Q: How does a binder grip a site made mostly of loops, where aromatic rings lie among charged groups and exposed backbone? The target is a bacterial cupin domain-containing protein, and the binder is an 87-residue helical minibinder.

Target: MQEQFNPENASSGSTNRRSSGLEKVNLADAVESVGSYWSPMIVGELNGQLVKVAKLHGEFLWHHHEQEDELFLVLKGTLLMRLRDREVRIEAGEFFIVPRGVEHLPIAEQEVHLLLFEPASTLNTGNVRNERTLQELRRLE

Starting binder: QEQREFERFLLEQLQNFEQELRQEAAASGSESLEKAAELARKLYDAVKNKASLAEVRRLGEEAYKSFGNEMRWGWLISQAEKNAERQ

Co-folded model of the target and the binder:
Amino acid sequence: MQEQFNPENASSGSTNRRSSGLEKVNLADAVESVGSYWSPMIVGELNGQLVKVAKLHGEFLWHHHEQEDELFLVLKGTLLMRLRDREVRIEAGEFFIVPRGVEHLPIAEQEVHLLLFEPASTLNTGNVRNERTLQELRRLE
Amino acid sequence: QEQREFERFLLEQLQNFEQELRQEAAASGSESLEKAAELARKLYDAVKNKASLAEVRRLGEEAYKSFGNEMRWGWLISQAEKNAERQ
Repeated sequence: MQEQFNPENASSGSTNRRSSGLEKVNLADAVESVGSYWSPMIVGELNGQLVKVAKLHGEFLWHHHEQEDELFLVLKGTLLMRLRDREVRIEAGEFFIVPRGVEHLPIAEQEVHLLLFEPASTLNTGNVRNERTLQELRRLE
Repeated sequence: QEQREFERFLLEQLQNFEQELRQEAAASGSESLEKAAELARKLYDAVKNKASLAEVRRLGEEAYKSFGNEMRWGWLISQAEKNAERQ
């Protein structure tokens, strides 16, 4: 008696979302569909991590994440990342990783287009209000 | 002058957020989103009426318990607190 697993017959039932993989994502187009500042959209997911895009303008808040590292990749504009001991300017085409435990303050003096890469568990306000907020983010379709 | 521009932009963003939450609430029938929209309007009114930092913080704590975009709530509450501190 043979036990067969045939993955070719399991293709039905998947969502038709580009964020599910196997389709390329144009980041400029994805960011263009983000209508509001500070409103991340999930554009990909892999290995328990989310790829998100957002438009930023203005100054966020000081916070840190106890268990999550965050990658900030600037697609357009300049993001000023203020740390307690220095500031880092992140230009288009550059990224900066904020390790867990590091307090940081993102500042977008002009509109910034941003890609975030971080665990699915991450709340972007971090240690501020991180146990109270219920959140459901848009996913790229 | 910068303060007036800061406050005007903040009021605009709060109003936009309220409208988005109301639209989503109407589409889904969600009472949680409707309450979130009411909190966004309350924060708008607090900013417009020059409420104290203490009142803005109280509204912020209530808003964090509401359903919605956590990053955007965090940003707007922080901006409202800064606005109140400057007055």

A: It has to cover greasy surfaces while giving buried polar groups a partner. All structures and binding effects here are computed rather than measured.

Q: I'd welcome your opinion on whether Q13M, E70Y and Q79S push affinity up or down. Q13 grazes target Y37, and Q79 hydrogen-bonds to target E59's backbone. Loop residue E70 lies against target L123, T133 and Q135 and hydrogen-bonds to N124 and T125.

A: Far down, the prediction says. No reliable pose emerges. Tyrosine may be too bulky for the loop's niche, though any of the three could contribute.

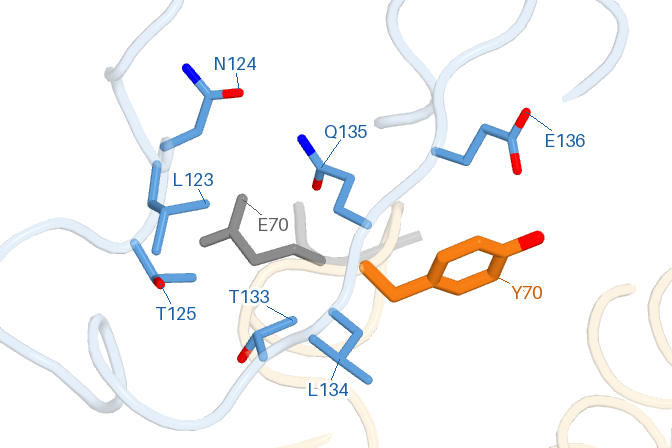
E70Y overlaid on the earlier pose, with the old side chain gray, the new one orange, and target residues including N124 and T125 blue. Here and below, any dashes link polar atoms that lie close in one sampled model; only those that persist from model to model count as bonds in the text.

Q: Does the E61Q, K65W variant lose affinity? In helix 3, E61 forms a salt bridge with target R129, while K65 brushes target R132.

A: Yes, predicted affinity is lost, and the binder's placement becomes uncertain. Neutralizing the salt bridge could be responsible, as could adding a large ring.

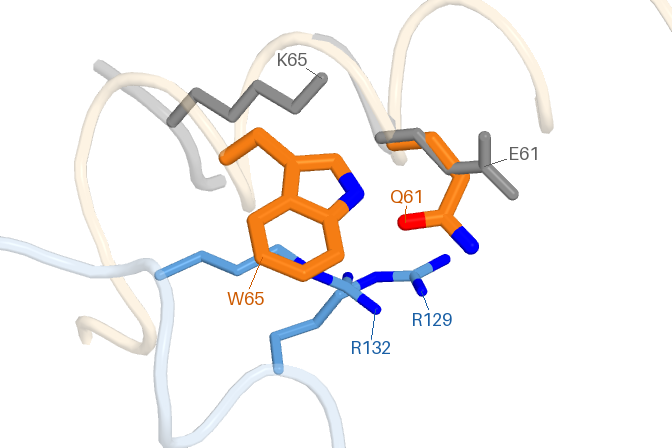
K65W and E61Q on the earlier pose, near target R129 and R132.

Q: Identify the impact of K65L and R72H on binding strength. K65 skims target R132; R72, in helix 4, hydrogen-bonds to target S36 and pairs backbone to backbone with target W38.

A: Computed binding strength decreases sharply. Without a dependable pose, contacts cannot say which mutation is responsible.

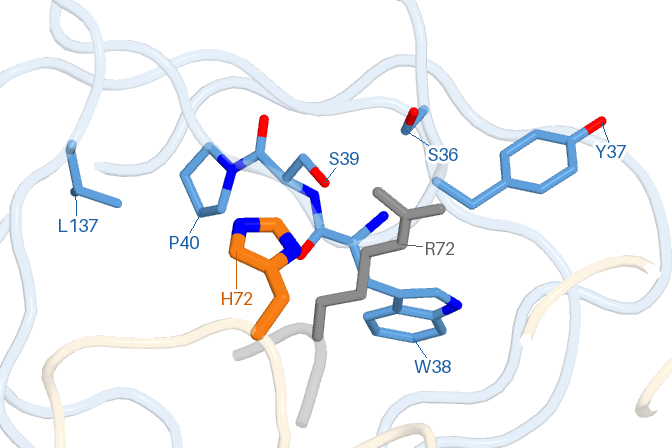
R72H on the earlier pose, beside target S36 through P40.

Q: Could you tell me whether Q13K, E70R and R72K improve affinity? The original residues meet target Y37, the N124 region, and S36 and W38, respectively.

A: No, modelled affinity drops steeply, leaving no trustworthy arrangement. Arginine at 70 reverses the charge and adds length, which may suit that niche poorly.

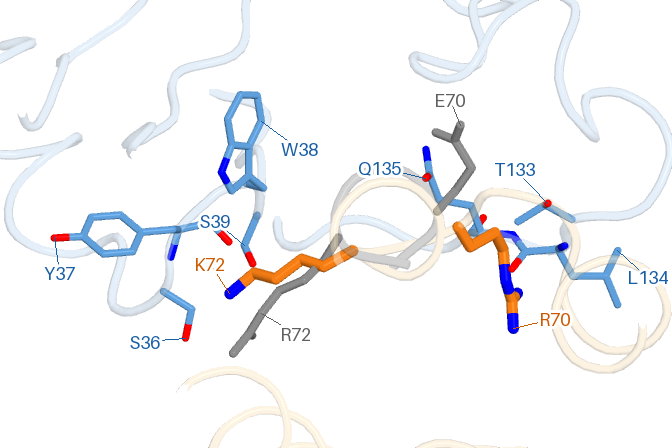
E70R and R72K on the earlier pose, with target S36, W38 and Q135.

Q: What consequence do F9K, R72Q and S78Y have for binding? F9, in helix 1, rests on target Y37 and H57, R72 bonds to target S36 and W38, and S78 just reaches target F60 and L61.

A: Binding is predicted to become much weaker. The pose is unresolved, but exchanging a ring between aromatic neighbours for a charge is a plausible cost.

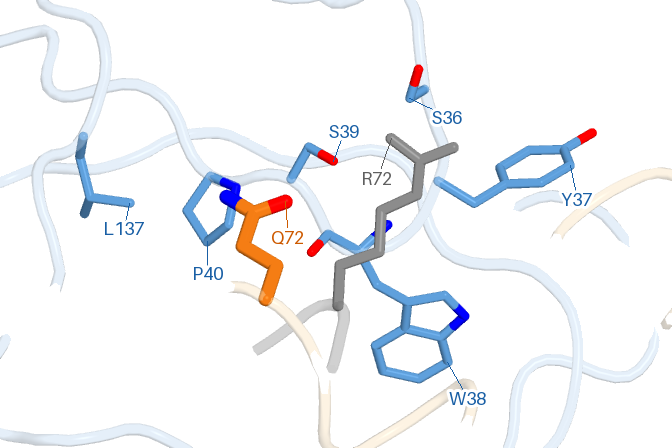
R72Q on the earlier pose, alongside target S36, W38 and S39.

Q: Does the G68A, M71F, G74F variant show enhanced affinity over the running best? M71 nestles against target W38, P40, F60 and N124. G68 lightly touches target L134 through E136, and G74 target F60, L61 and T125.

A: No, expected affinity is greatly diminished, with no clear docking position. Two rigid rings may crowd helix 4's contact face, or the loop may need glycine's flexibility.

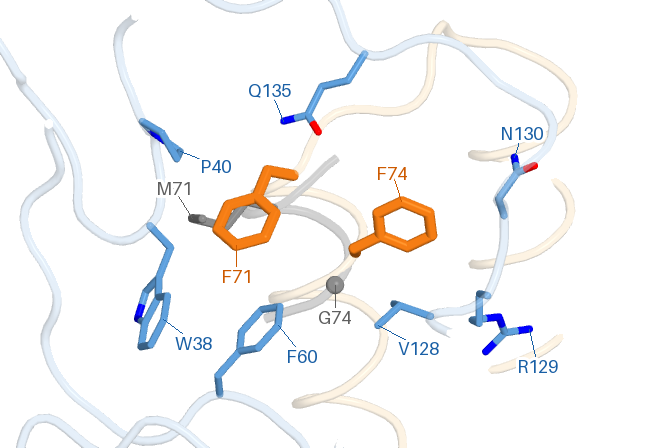
M71F and G74F with target W38, P40 and F60.

Q: Do E20D and E70H push affinity up or down? E20, in helix 1, hydrogen-bonds to target S36, and E70 to target N124 and T125.

A: Well down in the prediction, and the geometry is uncertain. Aspartate might fall short of target S36, and histidine might fit the loop poorly.

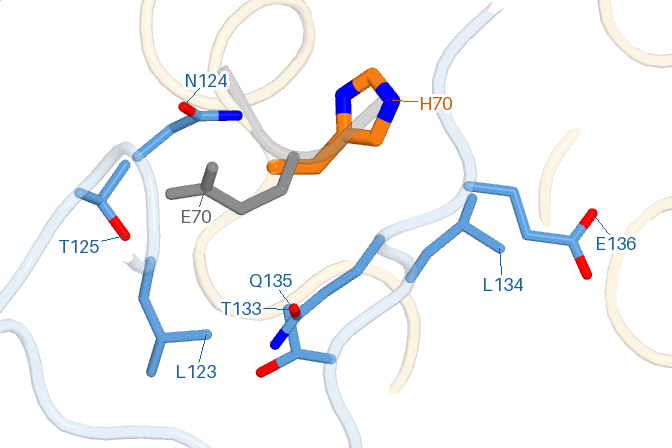
E70H near target L123, N124 and T125.

Q: Does pairing E70H with E20R, replacing those same hydrogen-bonding glutamates, lose affinity?

A: Yes, much predicted affinity is lost, again without a credible pose. The shared histidine is a suspect, but both variants also give up E20.

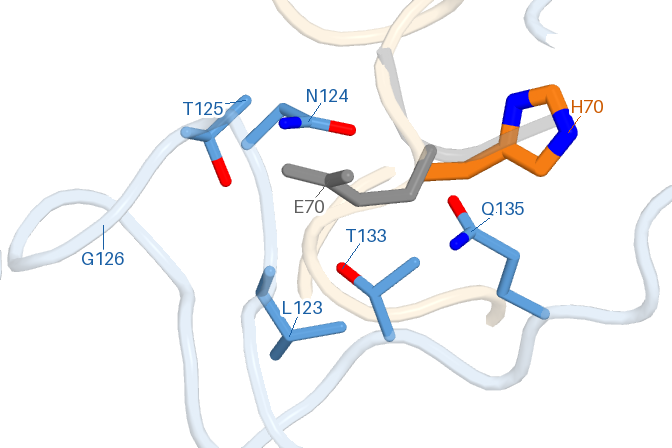
E70H on the earlier pose, beside target L123 through G126.

Q: Identify the impact of E70N and G74M. E70 holds target N124 and T125, while G74, in helix 4, hardly reaches target F60, L61 and T125.

A: Computed binding strength increases, making this the running best. The binder shifts: N70 only grazes target L134 and Q135, while M74 settles against target F60, L61 and T125. Flexible methionine probably fills space that glycine leaves empty, offsetting the lost hydrogen bonds, though the two mutations aren't separated.

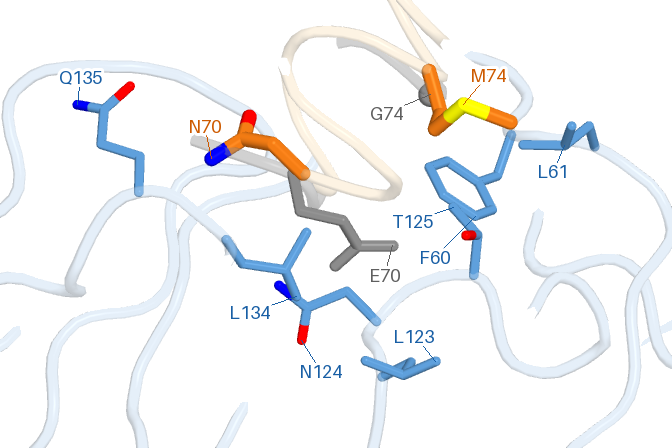
E70N and G74M with target F60, L61, T125 and Q135.

Q: Could you tell me whether E31P, A36G and N69E improve affinity? E31 and A36, in helix 2, have no lasting target contact; loop residue N69 now leans on target V128.

A: Yes, modelled affinity improves, and all three carry forward. E69 hydrogen-bonds to target G126's backbone, while P31 and G36 remain off the interface. That bond may anchor the loop, although helix 2 could contribute indirectly.

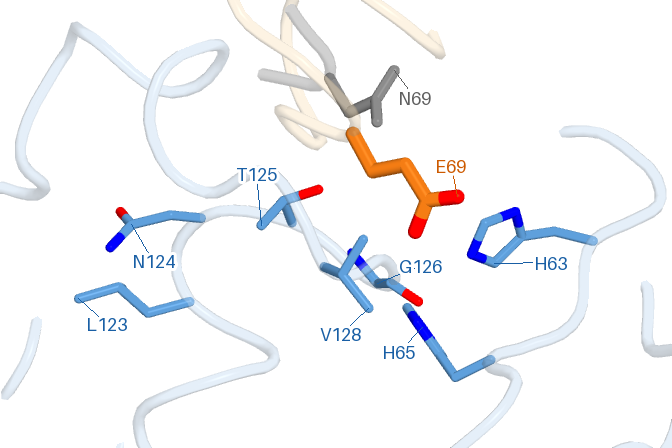
N69E near target H63, H65, G126 and V128.

Q: What consequence do Y64R and M71W have? Y64, in helix 3, now lacks a consistent target partner, and M71 sits against target W38, P40 and F60.

A: Predicted binding becomes far weaker, with no settled pose. Both variants with a ring at 71 fare badly, suggesting limited room, though neither isolates it.

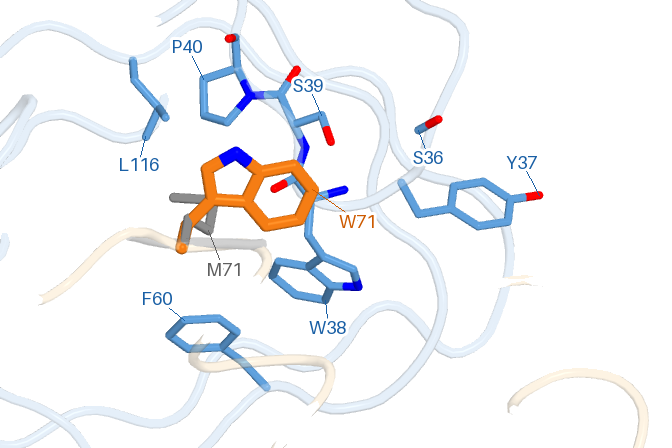
M71W on the earlier pose, among target W38, P40 and F60.

Q: Does the Q23R, S28T variant show enhanced affinity over the running best? Neither helix 1 position steadily touches the target.

A: No, computed affinity is comparable, and neither is kept. The replacements also make no regular contact, which probably explains it.

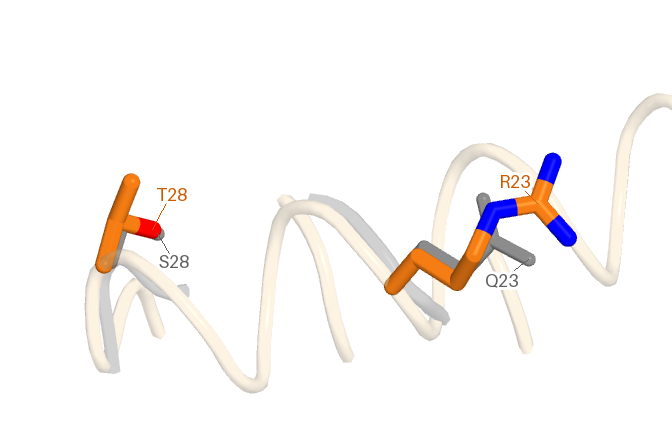
S28T and Q23R, with no target residue close enough to draw.

Q: Do S66P, E69S and M74G push affinity up or down? S66 brushes target R132 and L134, E69 bonds to target G126, and M74 covers target F60 and L61.

A: Sharply down, by prediction. P66 grazes target N130, and G74 scarcely reaches target F60 and L61. S69 hydrogen-bonds to target Q135, and S78 to target F60's backbone. These new bonds apparently cannot offset some combination of lost packing, the lost E69 bond and proline straining helix 3.

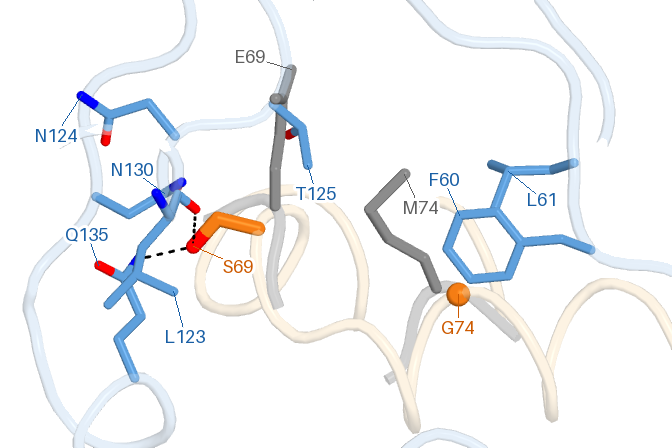
E69S and M74G with target F60, L61 and Q135.

Q: Does the F17Y, E69L, W73K variant lose affinity? F17 has no stable target contact, E69 bonds to target G126, and W73 skims target Q135.

A: Yes, a large loss is expected, and no convincing pose remains. Leucine's side chain cannot accept a hydrogen bond, which may be part of the cost.

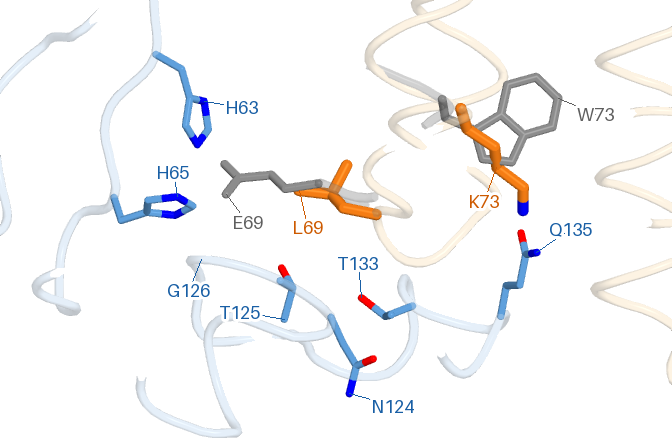
E69L and W73K on the earlier pose, near target G126 and Q135.

Q: Identify the impact of F17D, F67E and Q79F. F17 lies off the interface, F67 in helix 3 rests on target L134 and Q135, and Q79 bonds to target E59's backbone.

A: Modelled binding strength decreases greatly, and placement is unreliable. Glutamate is probably a poor partner for target L134, while aspartate at 17 might disturb the binder's own fold.

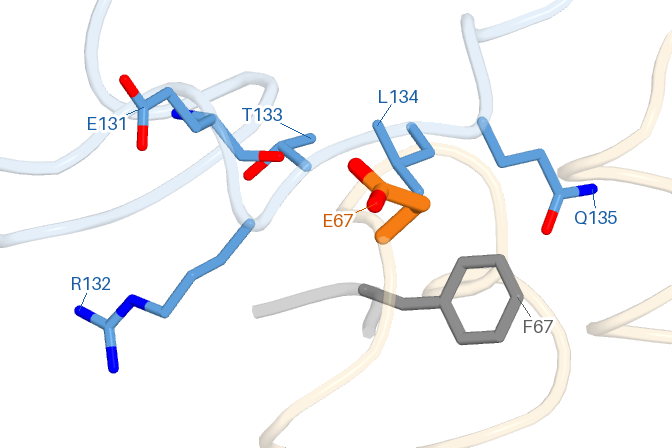
F67E on the earlier pose, beside target E131 through Q135.

Q: Could you tell me whether Y64K, F67Y and I77T improve affinity? Of these, only F67 steadily touches the target, at L134 and Q135.

A: Yes, predicted affinity improves, and all three join the running best. Y67 stays against target L134, K64 and T77 make no lasting contact, and W73 gains a hydrogen bond to target Q135. That bond may help, but no single mutation can be credited.

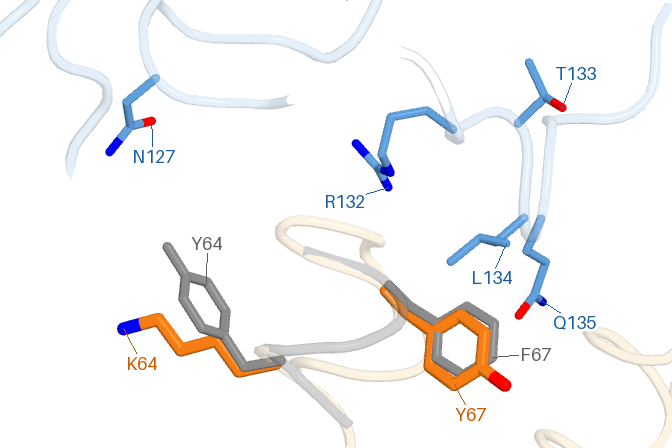
F67Y and Y64K with target R132, L134 and Q135.

Q: What consequence do E2A, L33D and R72A have? E2 lacks a target partner, L33 in helix 2 leans on target Q135, and R72 bonds to target S36, S39 and W38.

A: Essentially none; computed binding is about the same, so the running best stands. D33 only grazes target Q135, but A72 keeps the backbone bond to target W38 and touches S39. Binder K82 loses its bond to target F60's backbone. New contacts from binder Q13, E20 and Y67, to target Y37, S36's backbone and Q135 respectively, may compensate.

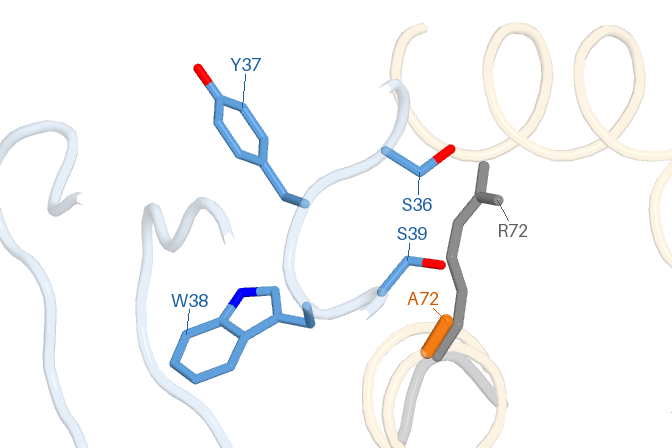
R72A beside target S36 through S39.

Q: Does the Q23R, Y67F, R72A variant show enhanced affinity over the running best? Q23 is off the interface, Y67 rests on target L134, and R72 has those same bonds.

A: No, expected affinity is comparable, and none is kept. F67 still covers target L134, and A72 retains the backbone bond to target W38. K82 again loses its bond to target F60, while binder Q13 meets target Y37 and binder N16 bonds to target G35 and S36. Both the arginine side chain and the tyrosine hydroxyl seem dispensable here.

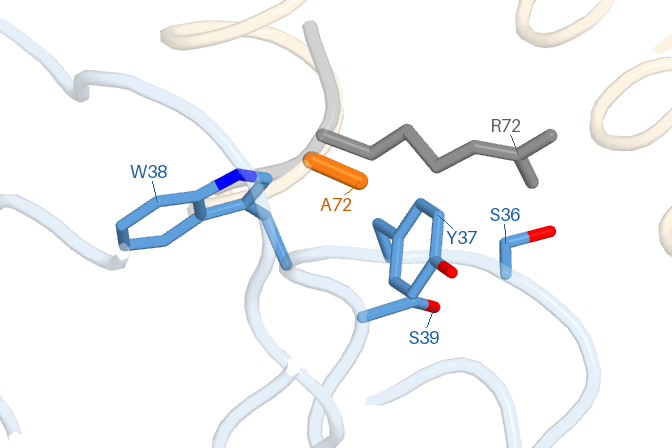
R72A with target S36, Y37, W38 and S39.

Q: Which design comes out best overall?

A: The one carrying E31P, A36G, Y64K, F67Y, N69E, E70N, G74M and I77T. It is predicted to bind far better than the start, with a confidently modelled interface.

Final binder: QEQREFERFLLEQLQNFEQELRQEAAASGSPSLEKGAELARKLYDAVKNKASLAEVRRLGEEAKKSYGENMRWMWLTSQAEKNAERQ

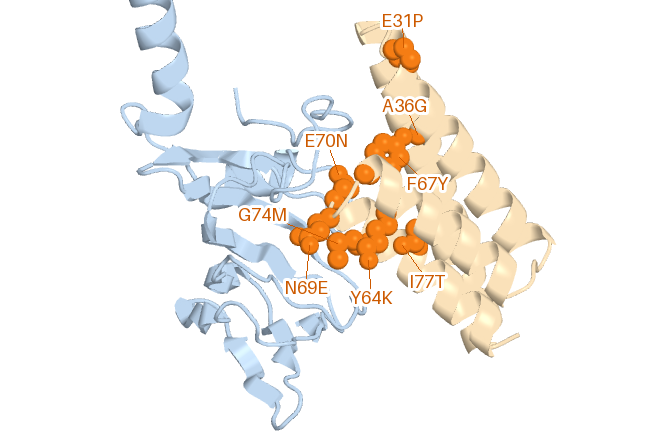
The final complex, with the target pale blue, the binder pale orange, and side chains that differ from the start as orange spheres.

Q: What does this target want from a binder?

A: The predictions favor a hydrophobic face on helix 4: flexible M71 against target W38, P40 and F60, M74 against target F60, L61 and H63, and aromatic W75 against target Y37, W38 and F60. Rings flank it, with F9 on target Y37 and H57, and phenylalanine or tyrosine at 67 on target L134.

Polar contacts surround that core. Binder E20 bonds to target S36, S32 to target L134's backbone and W73 to target Q135, while K82 forms a salt bridge with target E59. Position 72 holds target W38 through its backbone, as either arginine or alanine.

The predictions disfavor variants with rings or arginine at 70, rings at 71, a return to glycine at 74, or charges at 9 and 67. Since these mutations all come with others, each warning is an inference.